# Fitting an antibody to a DUF7662 protein

The target is a DUF7662 domain-containing protein from Bacillaceae. The surface our antibody Fv covers combines a stretch of helix and loop, where tyrosine and valine sit among polar side chains, with a neighboring patch of strand and loop.

Target sequence: MYNGKYYNLHEYLAKKKNEVSRLTLTLSEMEEIVGFKLPQSAYVYPAWWANENKGSHTHARSWLLAGWKTAEVKPGNQVTFFYYGN

Starting antibody: VH: EVQLVESGGGLVQPGRSLRLSCTASGFDLGDYGISWVRQAPGKGLEWVAEIISGDGETHTEYAESVKGRFTISRDDSKSIVYLQMNSLRTEDTALYYCTRGTLTTGPRDRYKYYYMDVWGKGTTVTVSS VL: DIQMTQSPSSVSASVGDRVTITCRASQSIGSSLNWYQQKPGKAPKLLIYAASNLQSGVPSRFSGSGSGTDFTLTISSLQPEDFASYFCQQILNPPFTFGGGTKVEME

Predicted structure:
């Protein structure tokens, strides 16, 4: 169960698997979903989007625990998620 | 006015250590990426290291040539970024700039792009026997 | 790491000339490329971001083009104040490497 800062993204992706298995979002669309501006490192460092399931990386756990992984990252632009299952 | 001022450069022998400071004024240090970029005499620019705010944490990146020897850190309360340089080599001789990284602004940009908008005057590090 | 190869290393030109500088990335960087100008004894100044977007206050005689691996900075009509060194920088992924630079000299 995910209960961190990115809860709205987690819930969005948890529902989205019923519609699609692959989803591309602009970082602006991400901000609309989460309800706040992403940190500068999300725009600058592709590694911010890594599928890291350890530590306190609350953003990555939000999509991983919803059964999604990032596949393609264009920094400052967009991210593509794919449904992988739990 | 936005300003970055480097200090702590000097002459040191190979194998020794030196700590550079970059003092920021006119902006909140935690809202920007801060990088060190060096320029050897008569040579081009070399990106060295960066520290940037993430979600409740900071992130650092290093050029391969300095990994394991240099450490970038910051103290937001003092508005200072540090570059700790250990195991210095003659090829580390350069003018060291501190720079501020920012994202483009404005509603017309569908995407955001990163660039270095503010540079200090630099501090000179000379590594020589 | 992404290597940036910049050419030529220097160019001699006269006022009014068209000057072209190129950068090549070792892998595709999309449009994640910035161009900087550095005058002697000064820190670099941004000219172009995202390969082709002119920074505010930069004269329109400067332009950038390219995407992927091959990029060009063009000065359409060289002015006396354009004597400087020019650097590209990839901004796709750290380390944010620079090209080796191009020194534009007055003939």
């Amino acid at each position: 169960m995910y209960n961190g800062k990115y809860y709205n993204l987690h819930e969005y992706l948890a529902k989205k698997k019923n519609e699609v298995s692959r989803l591309t979002l602009t970082l602006s669309e991400m901000e609309e979903i989460v309800g706040f501006k992403l940190p500068q490192s999300a725009y600058v460092y592709p590694a911010w989007w890594a599928n890291e399931n350890k530590g306190s990386h609350t953003h990555a756990r939000s999509w991983l625990l919803a059964g999604w992984k990032t596949a393609e990252v264009k920094p400052g632009n967009q991210v593509t998620f794919f449904y992988y299952g739990n | 006015e936005v300003q970055l001022v480097e200090s702590g450069g000097g002459l040191v022998q190979p194998g020794r250590s030196l700590r550079l400071s970059c003092t920021a004024s006119g902006f909140d240090l935690g809202d920007y990426g801060i990088s060190w970029v060096r320029q050897a005499p008569g040579k081009g620019l070399e990106w060295v290291a960066e520290i940037i705010s993430g979600d409740g944490e900071t992130h650092t990146e290093y050029a391969e040539s300095v990994k394991g020897r240099f450490t970038i850190s910051r103290d937001d309360s003092k508005s200072i970024v540090y570059l700790q340089m250990n195991s210095l080599r003659t090829e580390d001789t350069a003018l060291y700039y501190c720079t501020r990284g920012t994202l483009t602004t404005g509603p017309r940009d569908r995407y955001k792009y990163y660039y270095m908008d503010v540079w200090g005057k630099g501090t000179t590090v000379t590594v020589s026997s | 790491d992404i290597q940036m190869t910049q050419s030529p290393s220097s160019v001699s030109a006269s006022v009014g000339d068209r000057v072209t500088i190129t950068c090549r990335a070792s892998q595709s960087i999309g449009s994640s490329l910035n161009w900087y100008q550095q005058k002697p004894g000064k820190a670099p100044k941004l000219l172009i971001y995202a390969a082709s977007n002119l920074q505010s206050g930069v004269p329109s005689r400067f332009s950038g083009s390219g995407s992927g691996t091959d990029f060009t900075l063009t000065i359409s009509s060289l002015q006396p104040e354009d004597f400087a060194s020019y650097f590209c920088q990839q901004i796709l992924n750290p380390p944010f490497t620079f090209g080796g630079g191009t020194k534009v000299e007055m003939e």

Every structure and change in binding described here is computed, with nothing measured in the lab. The prefixes H: and L: mark the antibody's heavy and light chains, each numbered sequentially, while target residues have no prefix. Each variant is built from and compared with the working design, the best one so far.

## Around target V44 and Y45

Introduced into CDR-H3, H:Y114I severely compromises predicted affinity. The tyrosine rests against V44, and with isoleucine the antibody cannot be placed reliably on the target. A shorter, branched side chain may be unable to fill the space of the ring, even though it is hydrophobic.

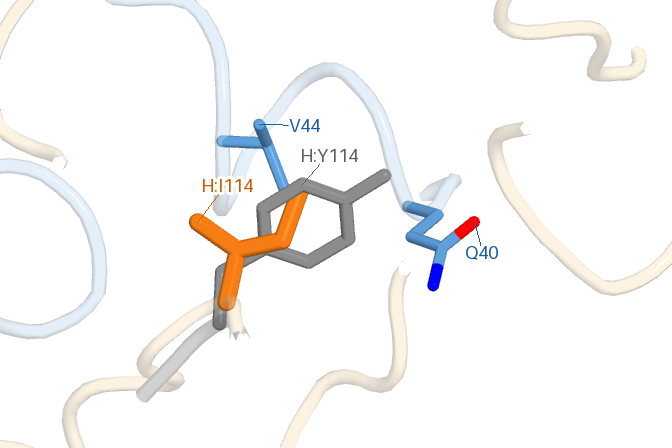
H:Y114I is overlaid on the earlier pose near Q40 and V44, with the old side chain gray, the new one orange and target residues blue. Each close-up shows one of several predicted models, with close polar atoms joined by dashes; the text counts only contacts that most of the models share.

Pairing H:H59W in CDR-H2 with L:F96G in CDR-L3 is harmful to modelled binding. The histidine lies against S41 and Y45, and the phenylalanine against V44 and Y45. The variant has no dependable pose. Crowding by tryptophan or a gap left by glycine could be responsible.

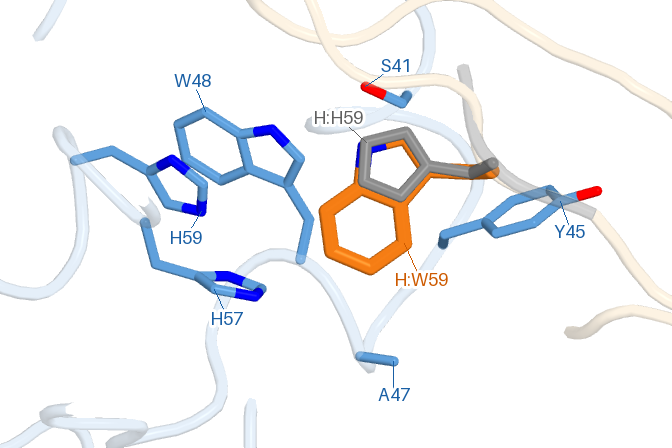
H:H59W is shown with target S41, Y45, A47 and W48.

Predicted binding after H:I52Y is much weaker. This CDR-H2 isoleucine nestles among Q40, S41, V44 and Y45, and with tyrosine the docking becomes uncertain. The site probably has too little room for the ring. The starting antibody remains the working design.

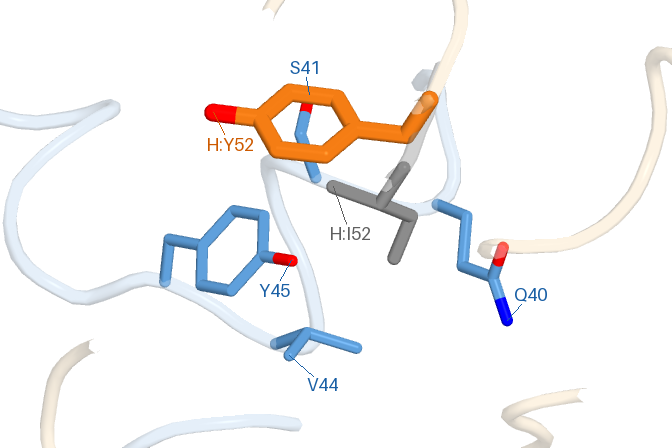
H:I52Y is shown among Q40, S41, V44 and Y45.

## The flanks, near target P75 and K5

The variant combining H:G30T and H:R110G is expected to bind more avidly, and it becomes the working design. In CDR-H1, threonine grazes Q40 where glycine had no lasting contact. In CDR-H3, glycine gives up the arginine's faint touch on T26. Such marginal contacts do not explain the gain or show which swap matters.

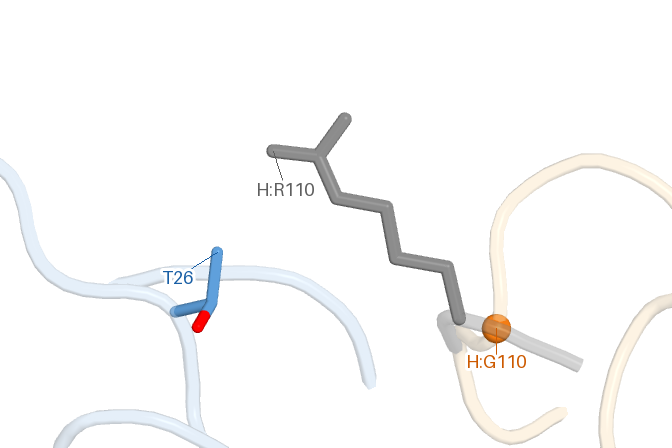
H:R110G is shown near T26.

Placed in CDR-L1, L:S32R lowers predicted affinity and is not kept. Serine makes no consistent contact with the target, whereas arginine hydrogen-bonds to the P75 backbone. The added bond does not account for the loss, though confining a long, charged side chain can carry a cost.

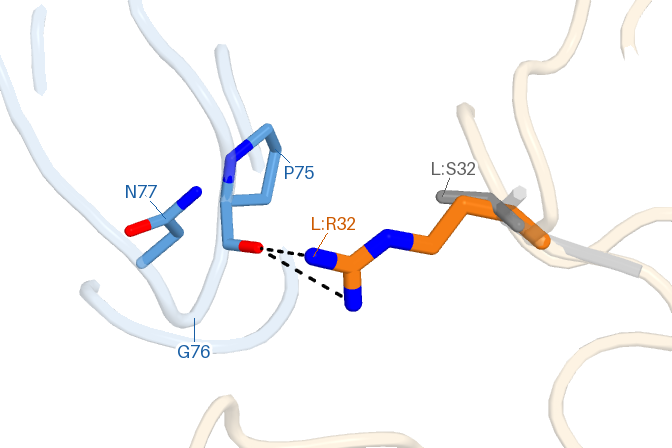
L:S32R is shown beside P75, G76 and N77.

Together, H:D55R and L:F96Y are very harmful to computed binding. The CDR-H2 aspartate forms a salt bridge with K5, hydrogen-bonds to Y6 and leans on Y6 and P39. No convincing pose emerges for the variant. Arginine could be repelled by K5, but the hydroxyl added near V44 and Y45 may also interfere. Both swaps are dropped.

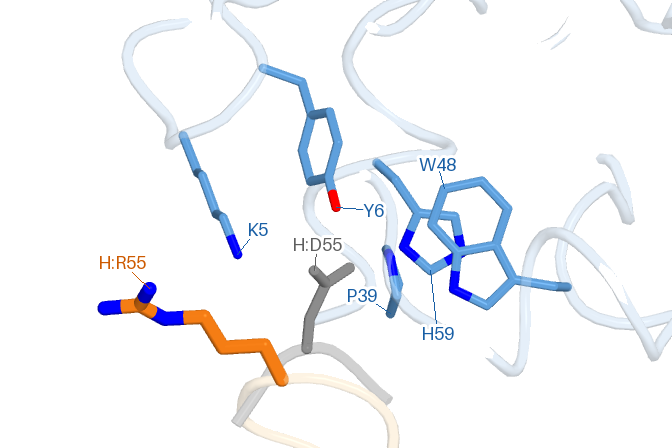
H:D55R is shown with K5, Y6, P39 and W48.

Modelled binding after H:Y111Q is stronger, so this CDR-H3 swap is carried forward. Glutamine sits against N77 as tyrosine did, and elsewhere H:D55 gains a hydrogen bond to target H59. A flexible amide may suit the polar N77 better than a bulky ring, although the contacts do not settle the cause.

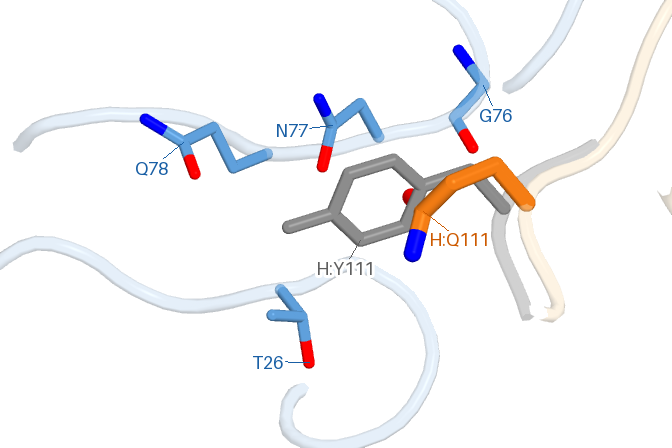
H:Y111Q is shown near G76, N77 and Q78.

The variant with L:S32R and L:L92W is predicted to bind more avidly than the working design, and both swaps are kept. Arginine again reaches the P75 backbone. In CDR-L3, tryptophan covers K74 as well as P75, where leucine met only P75. The bond from H:D55 to target H59 disappears, so it seems dispensable. Since arginine alone fared worse, the broad tryptophan ring is a plausible source of the gain, but the two swaps may cooperate, and H:Y111Q is now present too.

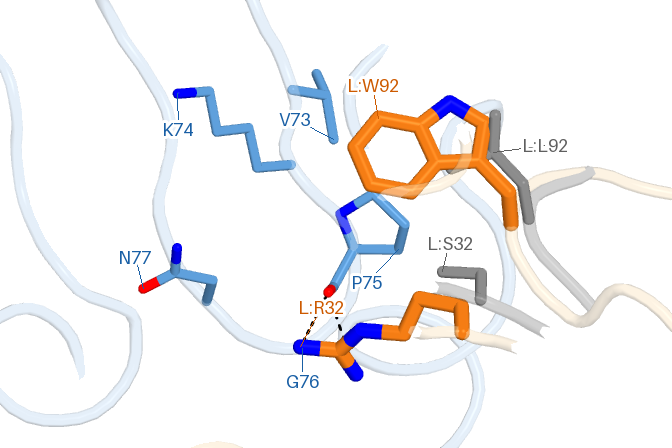
L:L92W and L:S32R are shown along the target segment from V73 to N77.

## Target Q40 and the surrounding contacts

Introduced together, H:G33K and L:P94I sharply reduce predicted affinity and are discarded. The CDR-H1 glycine just brushes Q40, while the CDR-L3 proline rests on Y45. The variant's placement is too uncertain to read new contacts. Glycine and proline both strongly influence backbone shape, so either replacement might distort its loop.

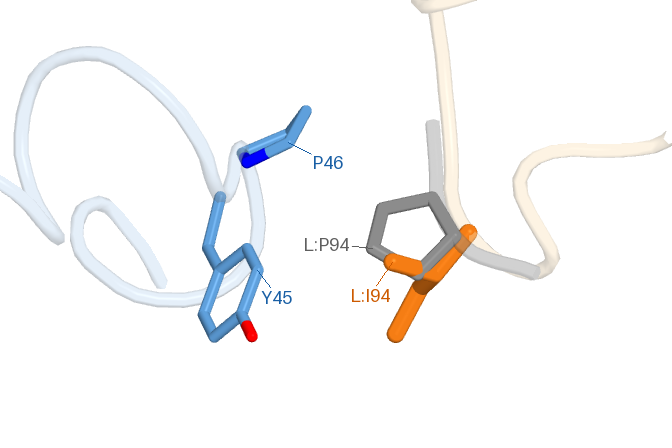
L:P94I is overlaid on the earlier pose beside Y45 and P46.

For modelled binding, H:G54W with H:L103I is very damaging, and neither is kept. In CDR-H3, isoleucine retains leucine's contacts with Q40, Y43 and V44. In CDR-H2, glycine only skims P39 and S41, whereas tryptophan presses against S41, Y45, A47 and W48.

The neighbors rearrange as well. H:D31 and H:Y32 lose their backbone hydrogen bonds to Q40, and H:I52 loses V44, while new hydrogen bonds link the H:G33 backbone to Q40 and H:D55 to target H59. The large ring may be displacing a good fit, though isoleucine could share the blame.

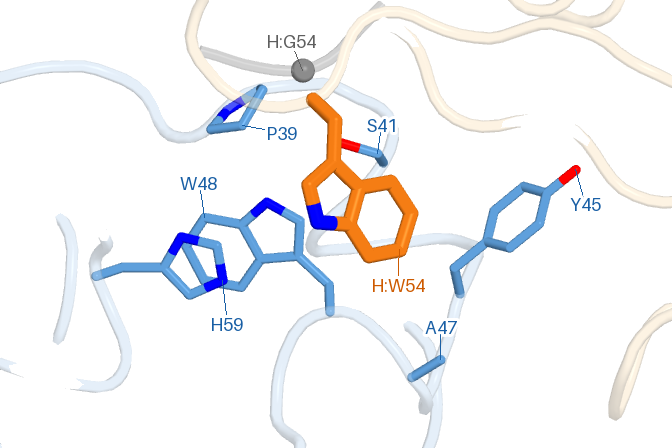
H:G54W is shown with P39, S41, Y45, A47 and W48.

Computed binding after H:D31H and L:W92I is weaker, leaving the working design unchanged. Histidine preserves the CDR-H1 backbone bond to Q40, while isoleucine holds P75 but loses K74. This fits the idea that tryptophan's reach is useful, although removing the aspartate's charge may also count.

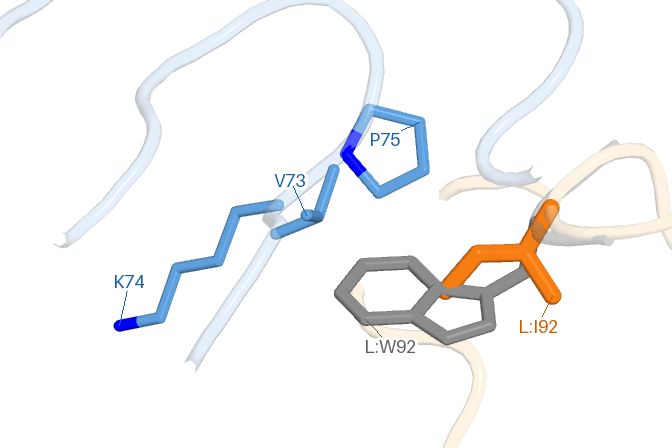
L:W92I is shown beside V73, K74 and P75.

The variant carrying H:D31T and H:K112M is expected to bind less avidly and is set aside. With threonine, the backbone bond to Q40 fades to a glancing contact. In CDR-H3, methionine keeps both lysine's packing against Y43 and its backbone-to-backbone bond with G76. The visible loss is at Q40, but both swaps also remove a charge.

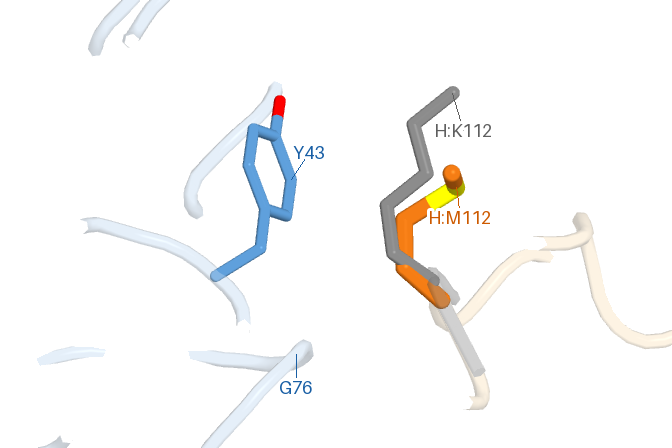
H:K112M is shown with Y43 and G76.

## Polar contacts at target K5, Y45 and N77

Added to the working design, H:D55Q and H:L103W badly compromise predicted affinity, so neither stays. The variant yields no trustworthy pose. Neutral glutamine cannot reproduce the aspartate's salt bridge with K5, and tryptophan may overfill leucine's place against Q40, Y43 and V44. Either could explain the drop.

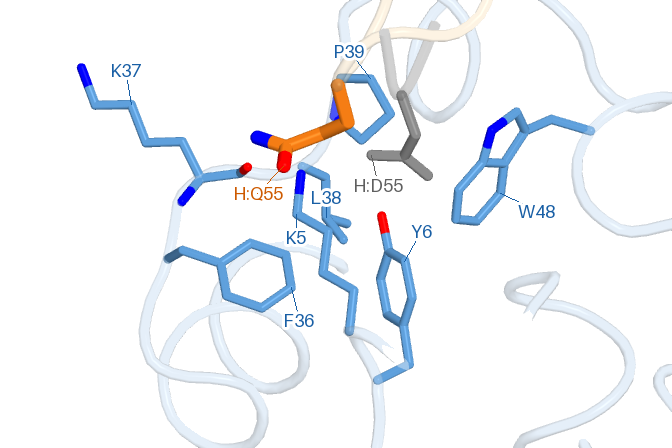
H:D55Q is overlaid on the earlier pose near K5, Y6 and P39.

The CDR-H2 swap H:E50G is detrimental to modelled binding and is left out. Glutamate both hydrogen-bonds to Y45 and lies against it, whereas glycine hardly reaches it. L:N93 also loses contact with P46, suggesting that the glutamate helps seat this stretch of the target against both chains.

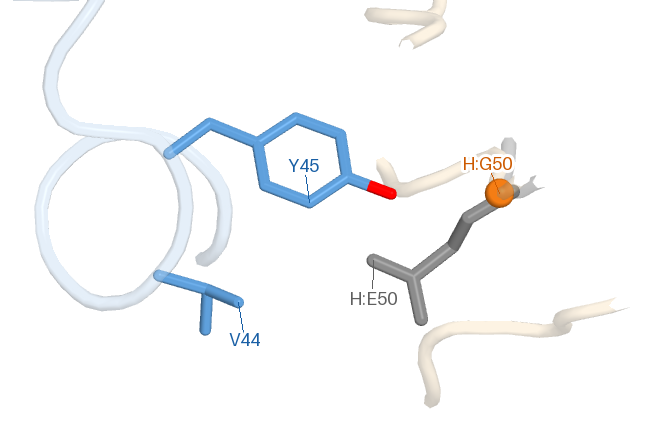
H:E50G is shown beside V44 and Y45.

Predicted binding after H:Q111Y and L:R32S, which both restore starting residues, is much weaker. Tyrosine stays against N77 and even adds a hydrogen bond to it, but serine gives up the bond to P75, and H:L103 loses touch with Q40. The result agrees with the earlier preference for glutamine, without isolating what arginine contributes.

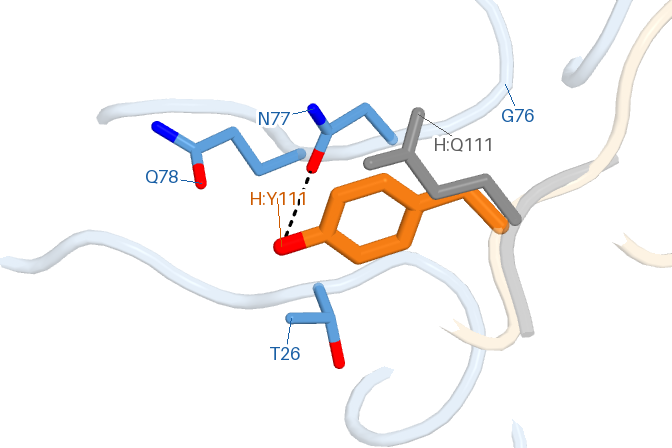
H:Q111Y is shown near T26, G76, N77 and Q78.

## The interface as a whole

The best design carries H:G30T, H:R110G, H:Y111Q, L:S32R and L:L92W. It is predicted to bind far better than the starting antibody, with a confidently modelled interface.

Final antibody: VH: EVQLVESGGGLVQPGRSLRLSCTASGFDLTDYGISWVRQAPGKGLEWVAEIISGDGETHTEYAESVKGRFTISRDDSKSIVYLQMNSLRTEDTALYYCTRGTLTTGPRDGQKYYYMDVWGKGTTVTVSS VL: DIQMTQSPSSVSASVGDRVTITCRASQSIGSRLNWYQQKPGKAPKLLIYAASNLQSGVPSRFSGSGSGTDFTLTISSLQPEDFASYFCQQIWNPPFTFGGGTKVEME

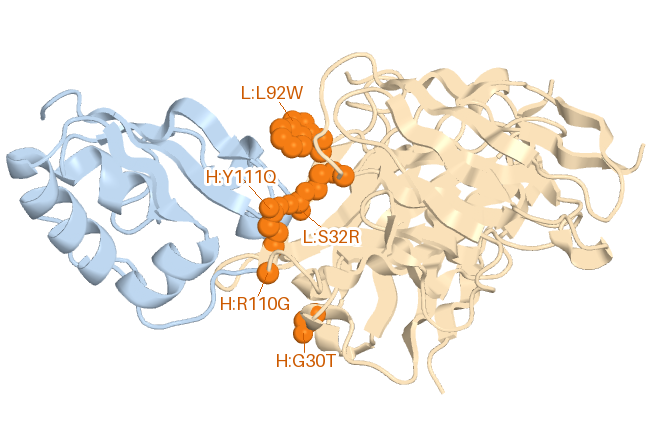
The final complex is shown with the target pale blue, the antibody pale orange and side chains that differ from the start as orange spheres.

The predictions favor preserving the fit around V44 and Y45. Single swaps support a compact hydrophobic side chain at H:I52, an aromatic ring at H:Y114 and a hydrogen-bonding partner for Y45 at H:E50. Paired swaps argue more tentatively for an acid at H:D55 facing K5, a medium-sized hydrophobic residue at H:L103, the rings of H:H59, L:P94 and L:F96 around Y45, and the backbone bonds from H:D31 and H:Y32 to Q40.

Along K74 to N77, they favor glutamine at H:111 and a broad aromatic at L:92, with arginine at L:32 succeeding only in their company. They disfavor adding bulk to the close-fitting center, particularly in CDR-H2, trimming the side chains that cradle V44 and Y45, and removing the negative charge opposite K5. An extra hydrogen bond or a larger contact patch does not by itself ensure better predicted binding.